# Mutating a minibinder against a bacterial cupin

The starting design is a 93-residue minibinder that rests its first and third helices, with some help from loops, against the strands and loops of a bacterial Cupin type-2 domain-containing protein. All structures and binding outcomes here are computed predictions, not measurements.

Target sequence: MALVHAQPLDVINVHPLAGKLHEVKTHSLLKTGNLQLMRLVLAAGQTVPEHHVPGEITIQCLEGEAVVTTPGREVLLRVGQLTALPPREPHGLEARTDASLLVTILLHA

Starting design: SLSPDQNFDALMQLADDILDPKAAALAIEPLEEIKALGDEELMQYAHLFAVFLAAINSKLPERRKIKQEGAGEAKGMRKMISQAIEVAKEIAN

Predicted complex (target, then binder):
């Protein structure tokens, strides 16, 4: 069954899931004409293979630790830290611990 | 029918259980609906699809793993979705 997604001005809670982390799967939070938000939930050691999206993206670590890999560098994100990627920047992910991340994508309306 | 976001949420719920024939059967329709999106809309979901692929490939035996195809292009993404559908059908049978 599909989840109910947020509307503009809804309050979206992105606090750490903590003890519930293993109960929640990666899911969409909000999509508008120009903006997409999602929470990624990754188990320790899980990787996401290299890919890219058309628009700019931010990846913020909400809990745990994860590495963002690009062709030229790797960036370790700890809780509260984020990085931004330009449009079409190839990247992959590796969770160093159980982790959840907030991903924000600009969709180029 | 479900929105693309709803179809991806459903797929994420099924990914860890992809080897269960019932879960594999349930994944087929969401994958078919995503495959039917136009090129521009499909590419908006490249990130979610990459996460889904990683999740199912971590469960699938080596011979069934989905192979990377033309990264960053709608054609490549459709090929990978087609592979995922075929694997799901095999497991569901």

From helix 3, binder His47 reaches target Met38, Leu40, His51 and Val103. Helix 1 lies along target Lys25 to Ser28, and binder Asp16 forms a salt bridge with target Lys25.

Each design modifies the current lead, the best design so far. Target residues are labelled as such; all others belong to the binder.

## p.His47Arg/p.Ala50Gln

Would you expect p.His47Arg/p.Ala50Gln to destabilise the complex?

Result: Yes, it is likely destabilised, and the starting design remains the lead. Arg47 keeps the histidine's contacts, while position 50 shifts from target His51 to target Pro49. Either longer side chain could fit less well.

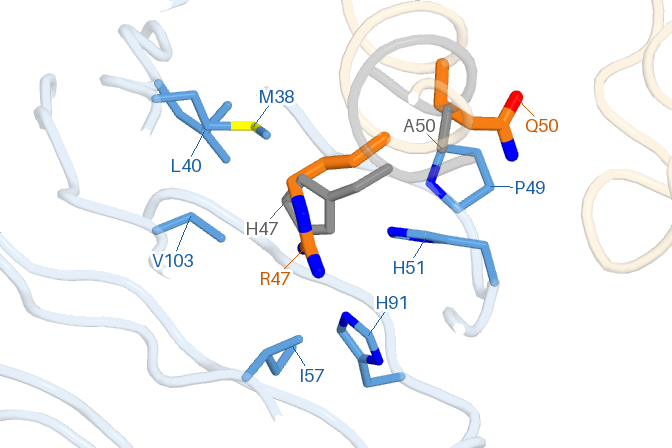
Binder p.His47Arg/p.Ala50Gln, with old side chains in gray, new ones in orange, and target residues including Met38, Pro49 and His51 in blue. Only one of the repeated predictions is pictured each time, with dashes for its possible hydrogen bonds; the text follows the consensus of the predictions, so the two can differ.

## p.Asp5Trp/p.Gln44Phe

Does p.Asp5Trp/p.Gln44Phe undermine what the current lead does well?

Result: Yes, predicted binding weakens, so the pair is dropped. Both rings add packing, but Asp5's hydrogen bond to target Ser28 disappears, as do those from Gln44 and Tyr45 to target Lys31. The packing apparently cannot repay these polar losses.

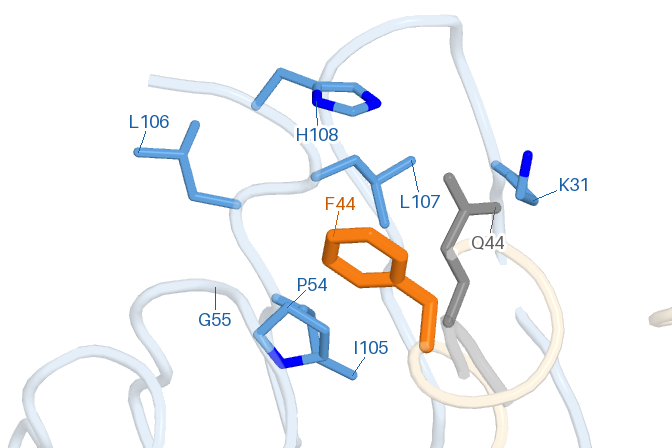
Binder p.Gln44Phe with target Lys31, Pro54, Ile105 and Leu107.

## p.Gly72Ser

Does p.Gly72Ser represent an improvement in binding?

Result: No, predicted binding is about the same, and Gly72 stays. The loop glycine only grazes target His52, whereas serine lies against it and makes a backbone hydrogen bond. These extra contacts bring no evident benefit.

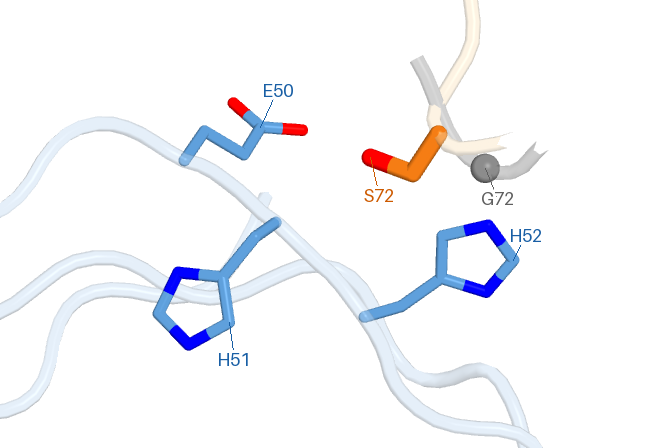
Binder p.Gly72Ser with target Glu50, His51 and His52.

## p.Ala71Ile

Quick question: does p.Ala71Ile make the binder bind better?

Result: Yes, predicted binding rises sharply, and this becomes the current lead. Alanine scarcely reaches target His52. Isoleucine settles against target Pro49 and His51, and its backbone hydrogen-bonds to that of target His52. The larger hydrophobic side chain probably anchors the loop where the backbones can pair.

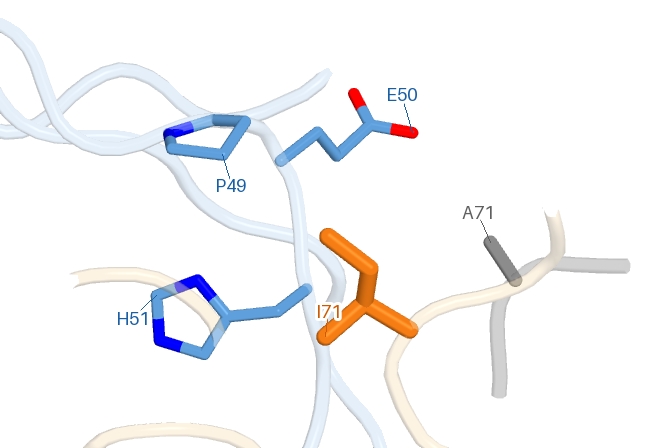
Binder p.Ala71Ile with target Pro49, Glu50 and His51.

## p.Glu73Lys

Would you expect p.Glu73Lys to destabilise the complex?

Result: No, stability likely stays about the same, and the lead keeps Glu73. Either side chain only brushes target His52, which may explain why reversing this loop charge matters little.

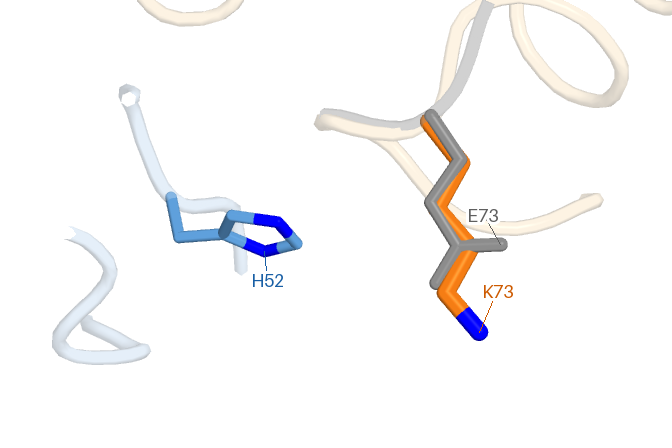
Binder p.Glu73Lys with target His52.

## p.Ala50Val/p.Glu73Leu

Does p.Ala50Val/p.Glu73Leu undermine the current lead?

Result: Yes, predicted binding is far worse, and both are discarded. Val50 adds contact with target Val48, but Ile71 loses target Pro49, His47 loses target Leu40, and Tyr45 no longer hydrogen-bonds to target Lys31. Leu73 makes no lasting contact. Branched valine may crowd the interface, though its effect is not isolated.

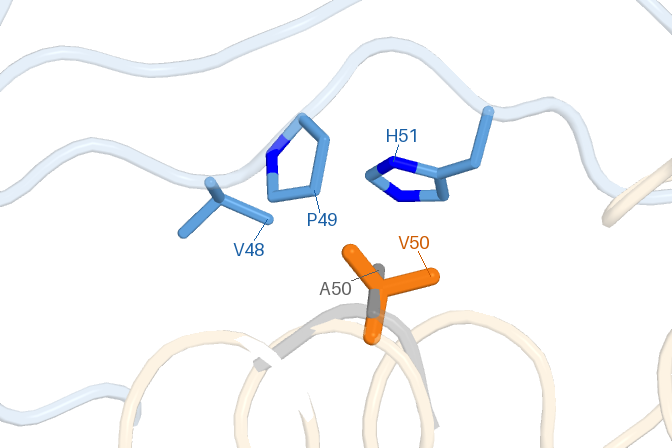
Binder p.Ala50Val with target Val48, Pro49 and His51.

## p.Ala46Leu/p.Ile71Trp

Is p.Ala46Leu/p.Ile71Trp an improvement in binding?

Result: No, it is a predicted regression, and the lead stands. Leu46 in helix 3 gains packing against target Val53. Trp71 still meets target His51 but gives up target Pro49 and the backbone bond to target His52. Losing that anchor is a plausible cause, although Leu46 may contribute.

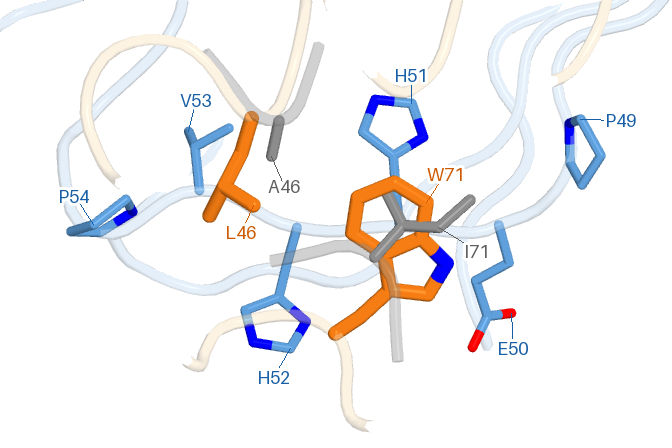
Binder p.Ala46Leu/p.Ile71Trp with target Pro49 through Pro54.

## p.Asp16Gln/p.Ala54Asn

Does p.Asp16Gln/p.Ala54Asn make the binder bind better?

Result: No, predicted binding falls steeply, and neither is kept. Gln16 touches target Lys25 without a salt bridge, while Asn54 in helix 3 gains a hydrogen bond to the backbone of target Thr47. Lost charge, added bulk or both could be responsible.

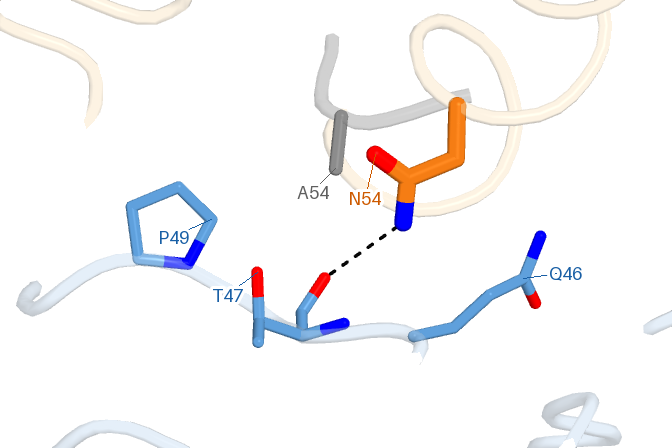
Binder p.Ala54Asn with target Gln46, Thr47 and Pro49.

## p.Asp16Pro/p.Leu48Tyr

Would you expect p.Asp16Pro/p.Leu48Tyr to destabilise the complex?

Result: No, stability is likely similar, and the lead is unchanged. Pro16 also gives up the salt bridge. In helix 3, Leu48 touches only target Met38, whereas tyrosine adds target Thr26 and His27, hydrogen-bonding to the threonine's backbone. The effects may cancel, or the bridge may matter little.

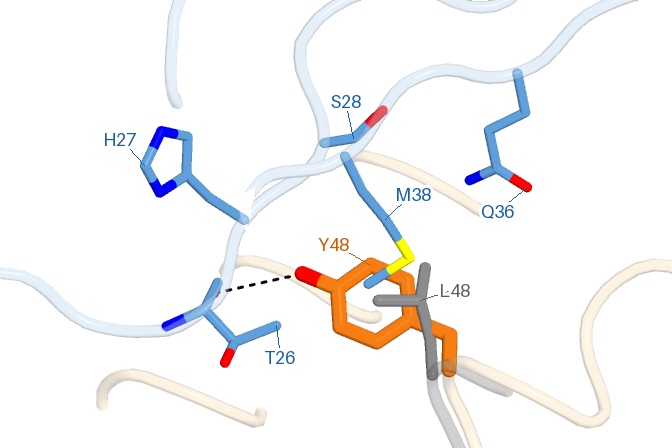
Binder p.Leu48Tyr with target Thr26, His27 and Met38.

## p.Leu48His

Does p.Leu48His undermine the current lead's strengths?

Result: No, it is predicted to build on them and is carried forward. Histidine touches target Met38 as leucine does, but its neighbours rearrange. Glu41 gains a salt bridge with target Lys31, Tyr45 hydrogen-bonds to target Gln36, and Gln44 trades target Lys31 for the backbone of target Leu107. The benefit may come indirectly from this polar network.

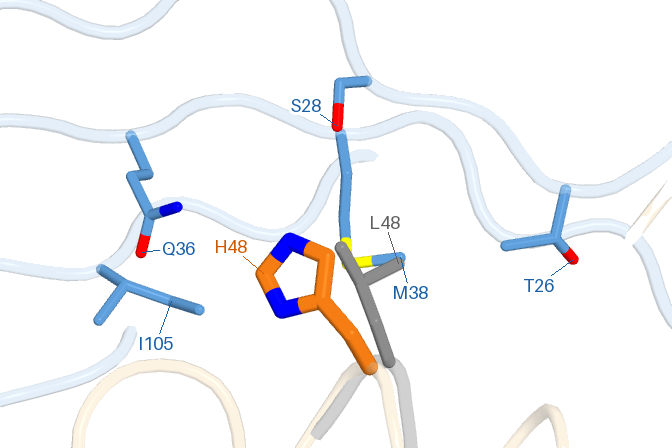
Binder p.Leu48His with target Ser28, Gln36 and Met38.

## p.Ala46Thr

Does p.Ala46Thr represent an improvement in binding?

Result: No, a regression is predicted, so Ala46 stays. Alanine makes only glancing contact, while threonine hydrogen-bonds to the backbone of target His52. However, the polar links gained with His48 vanish, suggesting that the larger residue disturbs how helix 3 sits.

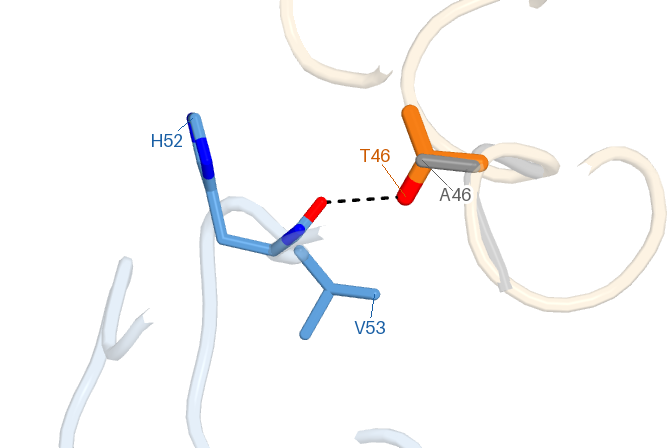
Binder p.Ala46Thr with target His52 and Val53.

## p.Ala10Ile

Quick question: does p.Ala10Ile strengthen binding?

Result: No, predicted binding stays about level, and the mutation is left out. Ala10 in helix 1 has no lasting target contact, while isoleucine reaches target Met1 and Ala2. That chain end may be too mobile to reward packing.

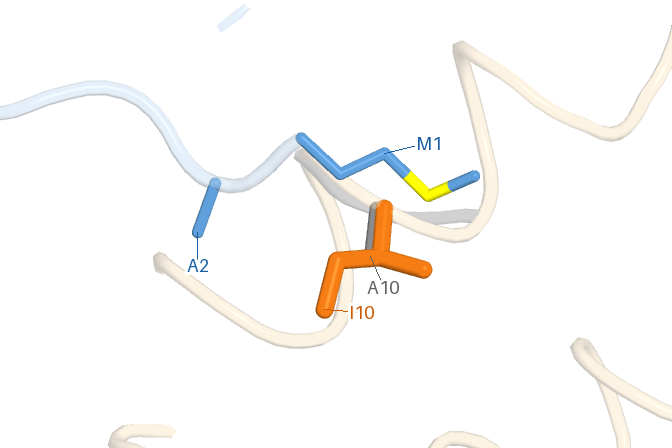
Binder p.Ala10Ile with target Met1 and Ala2.

## p.Met12Phe/p.Gln68Pro

Would you expect p.Met12Phe/p.Gln68Pro to destabilise the complex?

Result: No, it is likely stabilised, and both join the current lead. Phe12 in helix 1 keeps contact with target Thr26 and adds target Met38. Pro68 rests against target Pro49, as glutamine does. Broader hydrophobic packing, a stiffer loop or both could explain the gain.

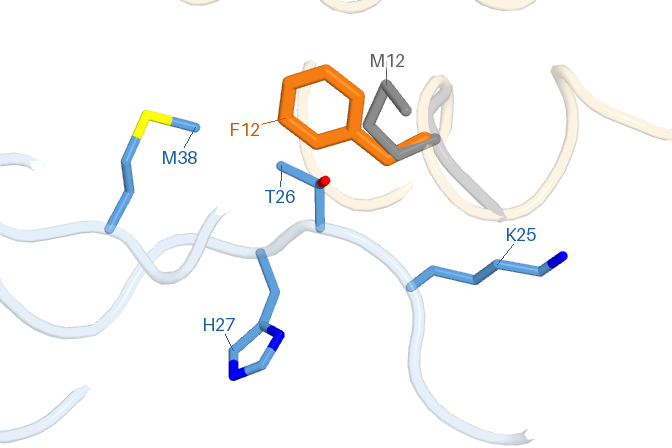
Binder p.Met12Phe with target Thr26, His27 and Met38.

## p.Ala54Gly

Does p.Ala54Gly undermine what the current lead does well?

Result: No, predicted binding improves, and this design takes the lead. Both residues only skim target Thr47 and Pro49, and no new contact explains the gain. Removing the methyl group may let helix 3 settle more comfortably, consistent with the poor showing of the Asn54 design.

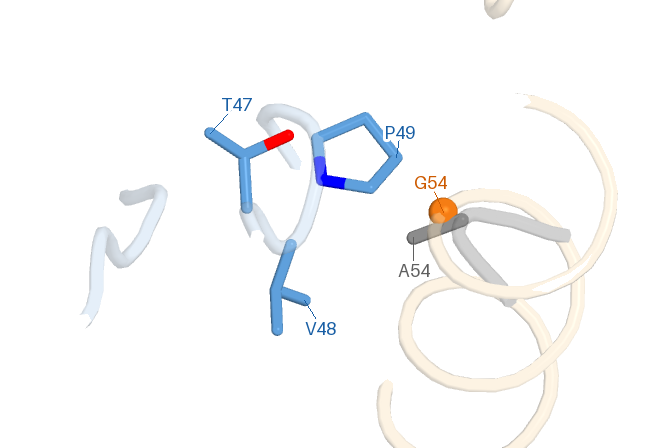
Binder p.Ala54Gly with target Thr47, Val48 and Pro49.

## p.His47Val

Is p.His47Val an improvement in binding?

Result: No, predicted binding is neither better nor worse, and His47 stays. Valine still meets target Met38, His51 and Ile105, but loses target Ile57 and Val103 and the hydrogen bond to target His51. The remaining packing seems sufficient.

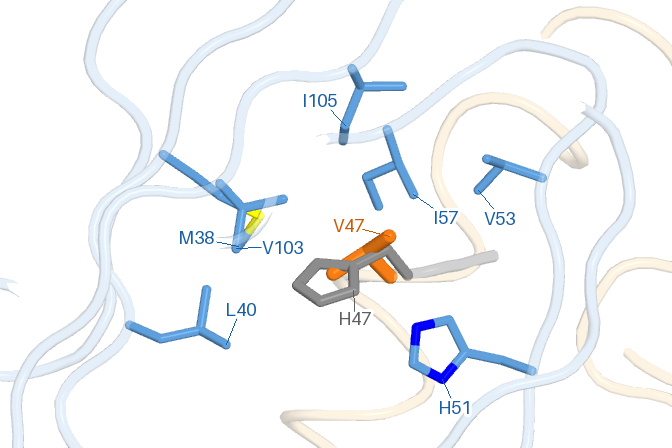
Binder p.His47Val with target Met38, His51, Ile57, Val103 and Ile105.

## p.Gln6Ile/p.Phe12Arg

Does p.Gln6Ile/p.Phe12Arg make the binder bind better?

Result: No, it is predicted to bind worse and is set aside. Arg12 loses target Met38 and brings positive charge close to target Lys25. Position 6 loses target Ala2, and Asp9 loses its hydrogen bond to target His5. Repulsion is a plausible cause, but either mutation could contribute.

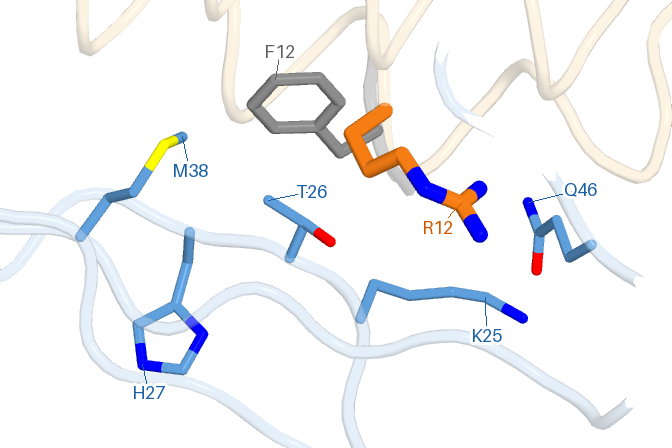
Binder p.Phe12Arg with target Lys25, Thr26 and Met38.

## p.Gln13Tyr

Would you expect p.Gln13Tyr to destabilise the complex?

Result: No, stability is likely about the same, and the lead keeps Gln13. This helix 1 position swaps contact with target Lys25 for target Met1, apparently an even trade.

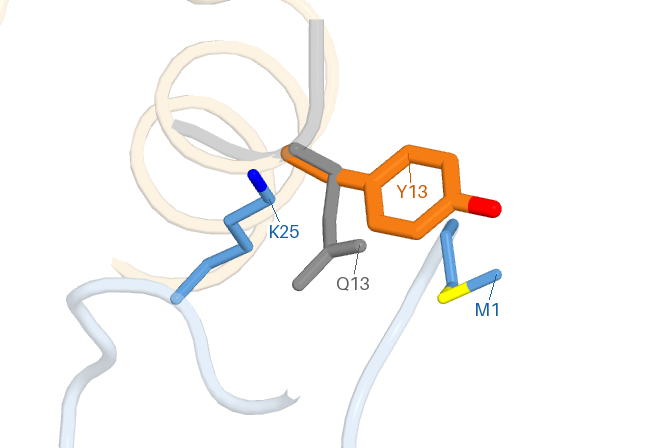
Binder p.Gln13Tyr with target Met1 and Lys25.

## What this target wants from a binder

The best design overall carries p.Met12Phe/p.Leu48His/p.Ala54Gly/p.Gln68Pro/p.Ala71Ile. It is predicted to bind far better than the start, with a confidently modelled interface.

Final design: SLSPDQNFDALFQLADDILDPKAAALAIEPLEEIKALGDEELMQYAHHFAVFLGAINSKLPERRKIKPEGIGEAKGMRKMISQAIEVAKEIAN

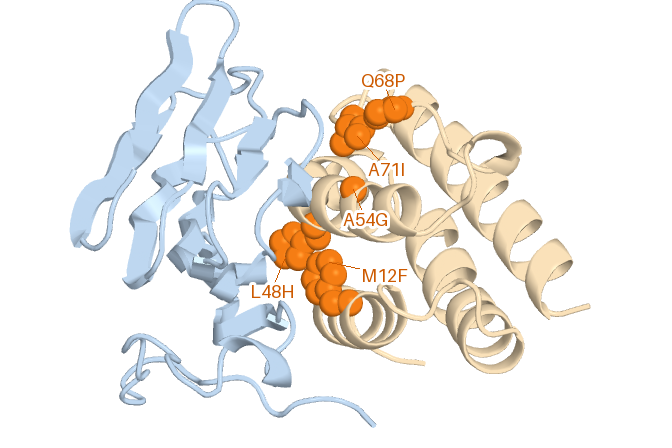
The final complex, with the target in pale blue, the binder in pale orange, and side chains that differ from the start as orange spheres.

The predictions favor a packed centre, with Phe12, His47 and His48 around target Met38, and Val51 against target Thr26, Leu40 and Val48. Histidine outperforms leucine at 48, while 47 accepts histidine or valine. The clearest single gain is Ile71, a branched hydrophobic residue against target Pro49 and His51 whose backbone pairs with target His52. Phe12 and Pro68 are favored as a pair.

Around this centre, the predictions favor polar partners: Asp5, Asp9, Glu41 and Tyr45 facing target His5, Ser28, Lys31 and Gln36. Asp16 pairs with target Lys25, though its own contribution is unresolved.

Small residues fare best where helix 3 passes target Thr47 to Val53, with alanine at 46 and 50 and glycine at 54. The predictions argue against bulk there and, on the evidence of paired mutations only, against tryptophan at 71, arginine at 12, and aromatic replacements for the polar residues at 5 and 44.